Tuning a minibinder against a RelE/ParE family toxin

The target is a bacterial RelE/ParE family toxin from a type II toxin-antitoxin system. Its binding site is mostly beta strand, bordered by loops and a short helical turn.

Target sequence: MYEIIYTLEVEGDLNLFRRFEQRLILDGIDEMLLYEPDVETKNRKRLRPDSITEWELRLGKFRVFYDVHAPARIVKVEAIGYKRGSRLFLHGEEYDL

Starting binder, 66 residues: MITADELIMWLAEVKRNRELTEEQEKKWREIIHFALDLASKKGKDVSEEDKEKMNKYREEFKKLLQ

Structure prediction before any mutation:
């Protein structure tokens, strides 16, 4: 089972979502990243090397960007954003993928 | 001389083997974020100051665990 840690920036950004959205995101992270976070599935995708993180987790419209330290069994969540159509938003601003 | 990966491994072991107090948990999170940031450099440009801070963090946390 992996230990999941959040940057201070992410903890702040979570507060920008509504409470029920925060719970959806955090429950989804616990459901899908506690075991084998570095195995590709429908919801877990490896990103290109020039991306902000190595991995993304897809939870409905939400996108969780994370890195994995497999020897220590630690997941570090670096950013949480959301999609509106094909557009990704991080920190309240549109982000170019 | 401790590496960022060795510090991370030790912190993870401590977290798995005991329940931390609120104060210990806060310090653990401070150190693990620092160590993970250093490890992401993949050995590039880790300064002597960073190495000294890693050792200082380890000693501080050992005391906090006592």
């Amino acid at each position: 089972m992996y230990e999941i840690i959040y940057t201070l920036e992410v903890e702040g950004d979570l507060n920008l979502f509504r409470r029920f959205e925060q719970r959806l995101i955090l429950d989804g992270i616990d459901e899908m990243l506690l075991y084998e976070p570095d195995v590709e599935t429908k919801n877990r995708k490896r990103l290109r090397p020039d991306s902000i993180t190595e991995w993304e987790l897809r939870l409905g419209k939400f996108r969780v960007f994370y890195d994995v330290h497999a020897p220590a069994r630690i997941v570090k969540v670096e950013a949480i954003g959301y999609k509106r159509g094909s557009r990704l938003f991080l920190h309240g601003e549109e982000y170019d993928l | 001389m401790i590496t960022a990966d060795e510090l991370i491994m030790w912190l993870a072991e401590v977290k798995r083997n005991r329940e931390l107090t609120e104060e210990q948990e806060k310090k653990w999170r401070e150190i693990i974020h620092f160590a993970l940031d250093l490890a992401s450099k993949k050995g590039k440009d880790v300064s002597e100051e960073d190495k000294e801070k890693m050792n200082k963090y380890r000693e501080e946390f050992k005391k906090l665990l006592q």

On the toxin, the site includes nonpolar I5, P71, A72 and I74, acidic E3, D67 and E78, basic R73 and K76, and H69. The binder faces it with its first two helices. All structures and outcomes here are computed predictions, and none has been measured. Mutations are always in the binder, and each mutant is built from and compared with the reference, the best design so far.

1. R16F+S40K is predicted to weaken binding. On helix 2, K40 forms salt bridges with toxin D67 and E78, where serine had no steady partner. On helix 1, however, R16 gives up its hydrogen bond to the backbone of toxin A72, and F16 finds no lasting contact. That loss may outweigh the gain.

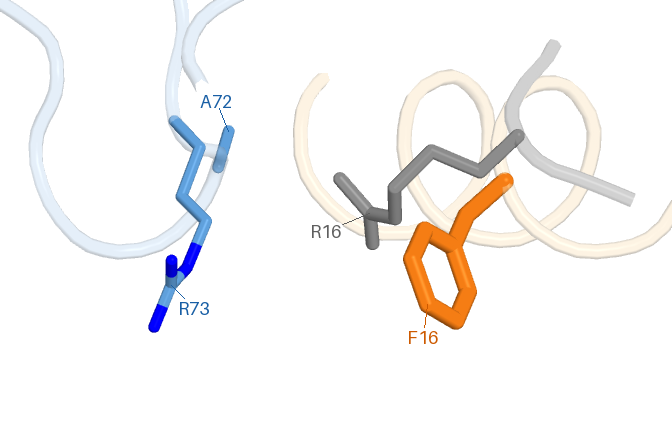
R16F near toxin A72 and R73, with the old side chain gray, the new one orange and toxin residues blue. In every panel, a dashed line is a polar contact in that particular model; the text goes by what most predictions agree on, which may be fewer bonds.

2. R16L+L36I is strongly disfavored by the calculation, which cannot place the binder reliably. Leucine cannot supply the arginine's hydrogen bond, and isoleucine branches closer to the backbone than L36, which rests against toxin H69 and K76 from helix 2. Either mutation could be responsible.

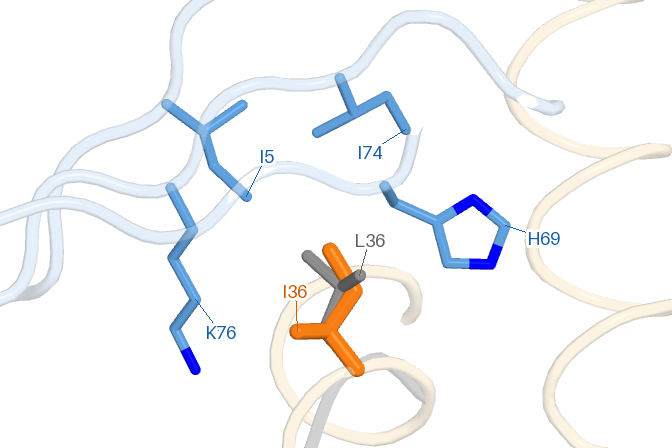
L36I, overlaid on the reference pose, with toxin H69, I74 and K76.

3. D5E+S40K is predicted to boost binding and becomes the reference. On helix 1, the longer glutamate keeps the hydrogen bond to toxin H69 and adds packing against it. K40 again pairs with toxin D67 and E78, a natural match of charges, although its share of the gain is unknown.

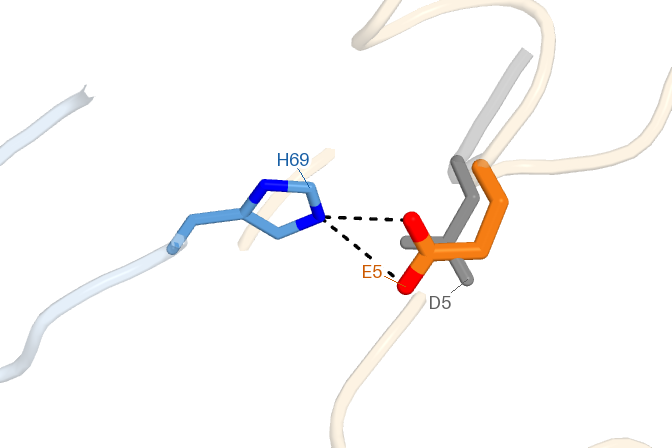
D5E beside toxin H69.

4. E5D+A12R+R16K+I32M is predicted to diminish binding sharply. R12, on helix 1, adds a salt bridge to toxin E3 and a hydrogen bond to the A72 backbone. But D5 no longer packs against toxin H69, M32 on helix 2 keeps toxin I74 while losing I5, and K16 loses a faint touch on A72. The new polar bonds apparently do not repay the lost packing.

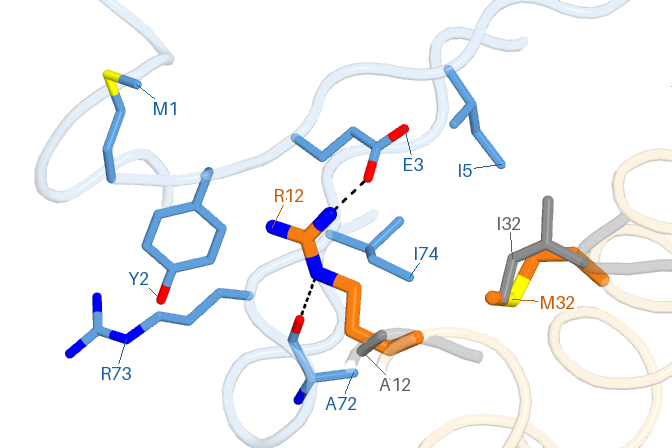
A12R and I32M among toxin E3, I5, A72 and I74.

5. The calculation favors M9I+A12G+R16F+D45N, which is carried forward. I9 keeps toxin P71 but leaves A72, G12 only grazes A72, and N45 sits in a loop without steady toxin contact. F16 now lies against toxin Y2, E3 and R73, while K40 gains a hydrogen bond to the toxin I52 backbone. Since F16 had no such contacts in mutant 1, the smaller neighbors may let its ring settle in.

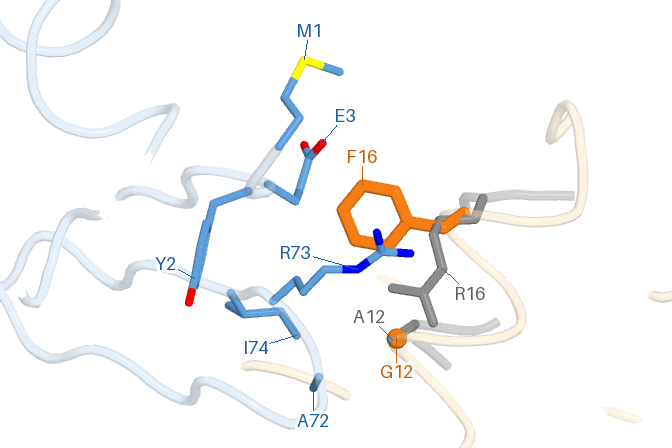
R16F and A12G with toxin Y2, E3, A72 and R73.

6. F16H+L36H is predicted to weaken binding greatly. H16 keeps the phenylalanine's partners and adds hydrogen bonds to the backbone of toxin A72 and R73. H36 hydrogen-bonds to toxin K76 but loses H69. Polar groups must shed water to enter an interface, and these bonds may not cover that cost.

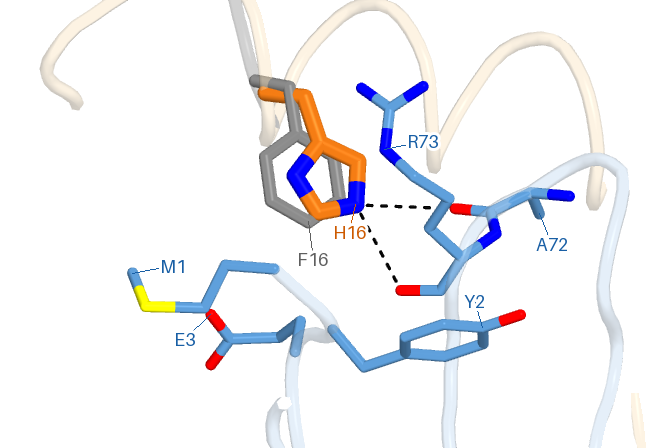
F16H with toxin Y2, E3, A72 and R73.

7. G12M+K40R is heavily disfavored, and no dependable complex emerges. Methionine may crowd the space by toxin A72. Arginine keeps the positive charge but may not reproduce the lysine's bonds to toxin D67 and the I52 backbone.

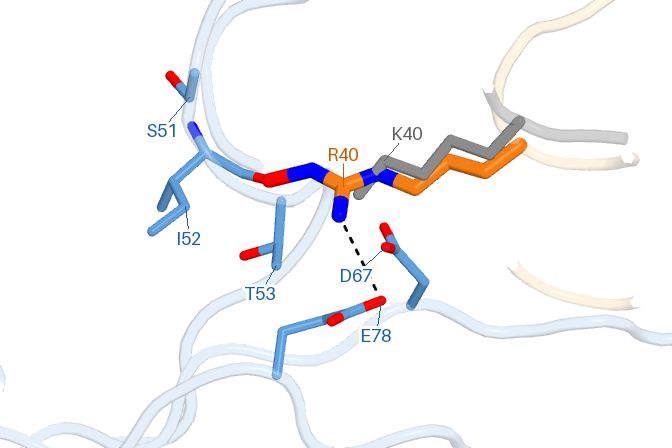
K40R near toxin I52, D67 and E78.

8. For I9F+G12A+F16I+H33Y, predicted binding falls steeply and the pose is uncertain. The mutant enlarges the residues facing toxin P71 and A72, removes the ring at position 16, and puts a larger ring where H33, on helix 2, meets toxin I5. These effects cannot be separated.

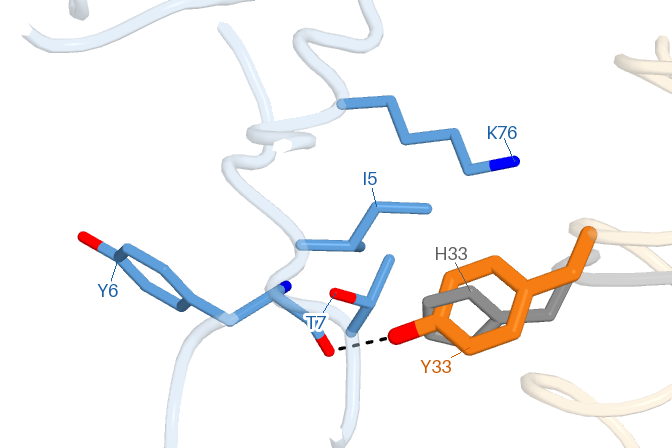
H33Y near toxin I5, Y6 and T7.

9. E5F+I9M+L36D+K40A is predicted to diminish binding severely, leaving no trustworthy arrangement. Phenylalanine cannot keep the hydrogen bond to toxin H69, alanine cannot pair with D67, and aspartate puts a charge where leucine packed. M9 restores the starting residue facing toxin P71.

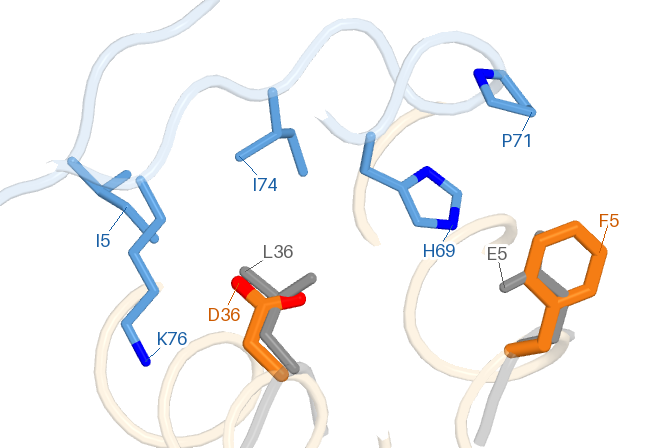
E5F and L36D, overlaid on the reference pose, with toxin H69, P71 and K76.

10. I9L+W28F is strongly disfavored by the calculation. L9 reaches toxin H69 and A72 as well as P71. On helix 2, however, W28 spans toxin E3, I5 and I74, whereas F28 covers only I5. The smaller ring is the likelier cause, though it is not tested alone.

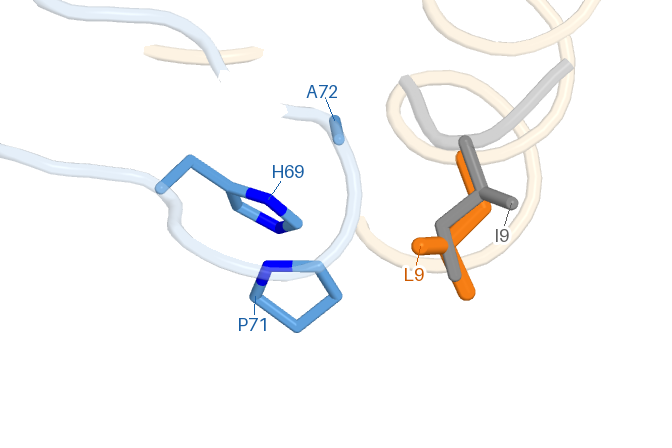
I9L with toxin H69, P71 and A72.

11. With I9W+L36N, binding is predicted to weaken markedly, and the binder's position is unresolved. Tryptophan may be too bulky beside toxin P71, while asparagine offers less nonpolar surface than leucine to toxin H69 and K76.

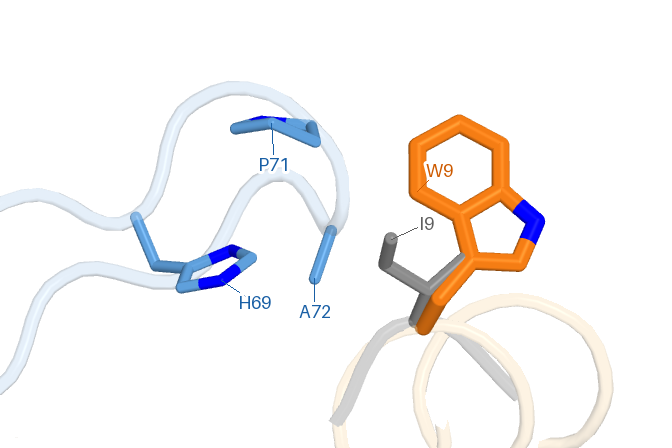
I9W, overlaid on the reference pose, with toxin H69, P71 and A72.

12. A39N is predicted to strengthen binding and becomes the reference. Neither residue at this helix 2 position makes steady contact with the toxin, so the contacts do not explain the gain.

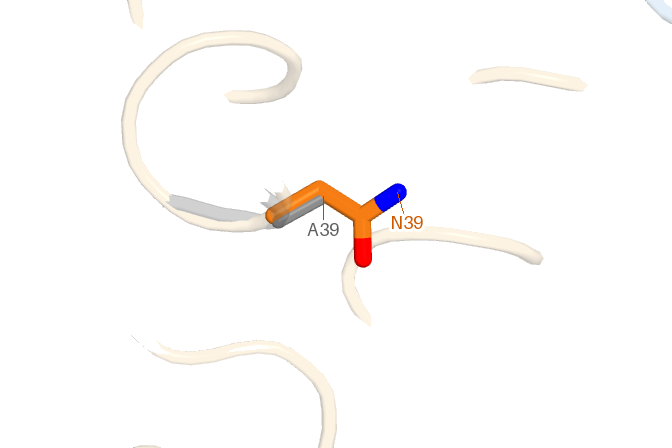
A39N, with no toxin residue close enough to be drawn.

13. The calculation strongly disfavors W10F+F16L+H33A+K40S and finds no reliable pose. W10 has no steady toxin contact, but the other mutations remove the ring against toxin Y2, the hydrogen bond from H33 to the toxin Y6 backbone, and the salt bridge to toxin D67. Their losses may add up.

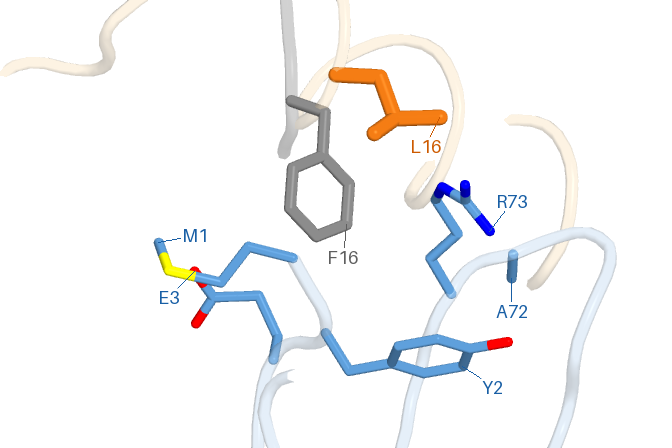
F16L near toxin Y2, E3 and R73.

14. I8V+F16I+E25S+L36I is predicted to diminish binding greatly, with the docking left in doubt. S25, on helix 2, removes a negative charge close to toxin E3, which in principle should help. Yet V8, on helix 1, and I36 reshape two side chains touching toxin H69, and I16 lacks the aromatic face.

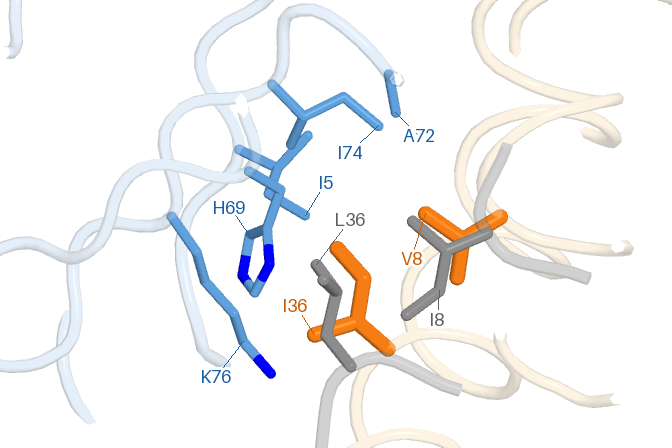
L36I and I8V with toxin H69, I74 and K76.

15. I8P+K15Q+E25K+L36Y is heavily disfavored and gives no credible complex. K25 could complement toxin E3, but Q15 gives up the salt bridge that helix 1 makes to that residue. Proline may also distort the helix, and tyrosine may crowd toxin H69 and K76.

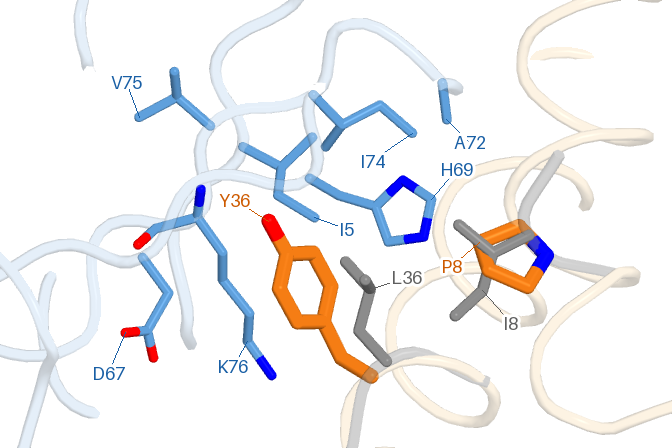
L36Y and I8P, overlaid on the reference pose, with toxin H69, I74 and K76.

16. E5S alone is predicted to weaken binding sharply. Glutamate both hydrogen-bonds to toxin H69 and packs against it, whereas the short serine hardly reaches it. This single mutation suggests that a long, hydrogen-bonding side chain matters here.

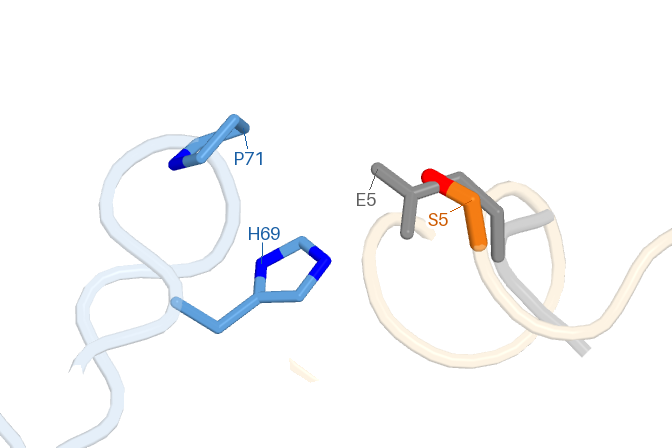
E5S beside toxin H69 and P71.

17. K15P+K40E is predicted to diminish binding severely, and the model settles on no clear pose. The salt bridges to toxin E3 and D67 both lose their lysine. Proline probably disrupts helix 1, and E40 would face the like charges of toxin D67 and E78.

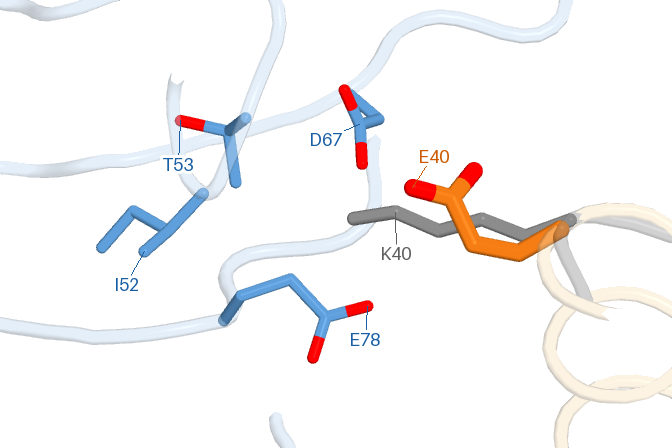
K40E, overlaid on the reference pose, with toxin I52, D67 and E78.

The best design is mutant 12, which carries D5E+M9I+A12G+R16F+A39N+S40K+D45N. It is predicted to bind far better than the starting design, and its interface is modelled with confidence.

Final sequence: MITAEELIIWLGEVKFNRELTEEQEKKWREIIHFALDLNKKKGKNVSEEDKEKMNKYREEFKKLLQ

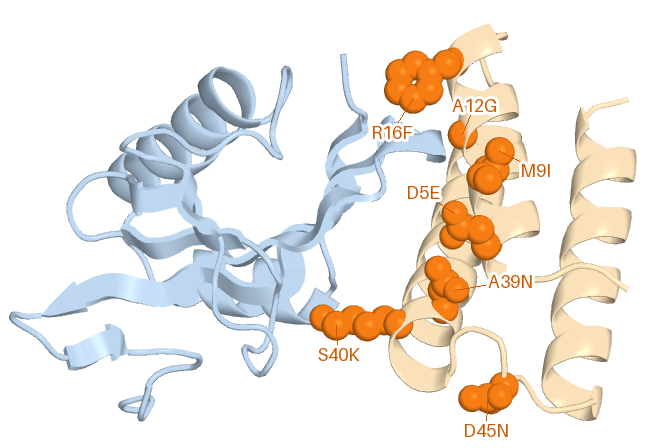
The final complex, toxin pale blue and binder pale orange, with side chains that differ from the start as orange spheres.

Against this toxin, the predictions favor a nonpolar center bordered by well-placed polar groups. Binder W28 and I32 cover toxin I5 and I74, I8 and L36 meet H69, and I9 rests on P71. Phenylalanine suits position 16, against toxin Y2, E3 and R73, when accompanied by I9 and the tiny G12. Position 5 favors glutamate, long enough to pack and hydrogen-bond at toxin H69, and H33 bonds to the toxin Y6 backbone. Around the edge, binder K15 and R29 pair with toxin E3, D37 with K76, and K40 with D67. N39 is favored for reasons the contacts do not reveal.

The predictions argue against serine at position 5 and, less directly, against a smaller ring at 28, bulk at 12, helix prolines, and replacing L36 or K40. Those latter warnings rest on combined mutations, so no single one can be blamed. Above all, the calculation disfavors the mutants that gain hydrogen bonds while giving up established packing.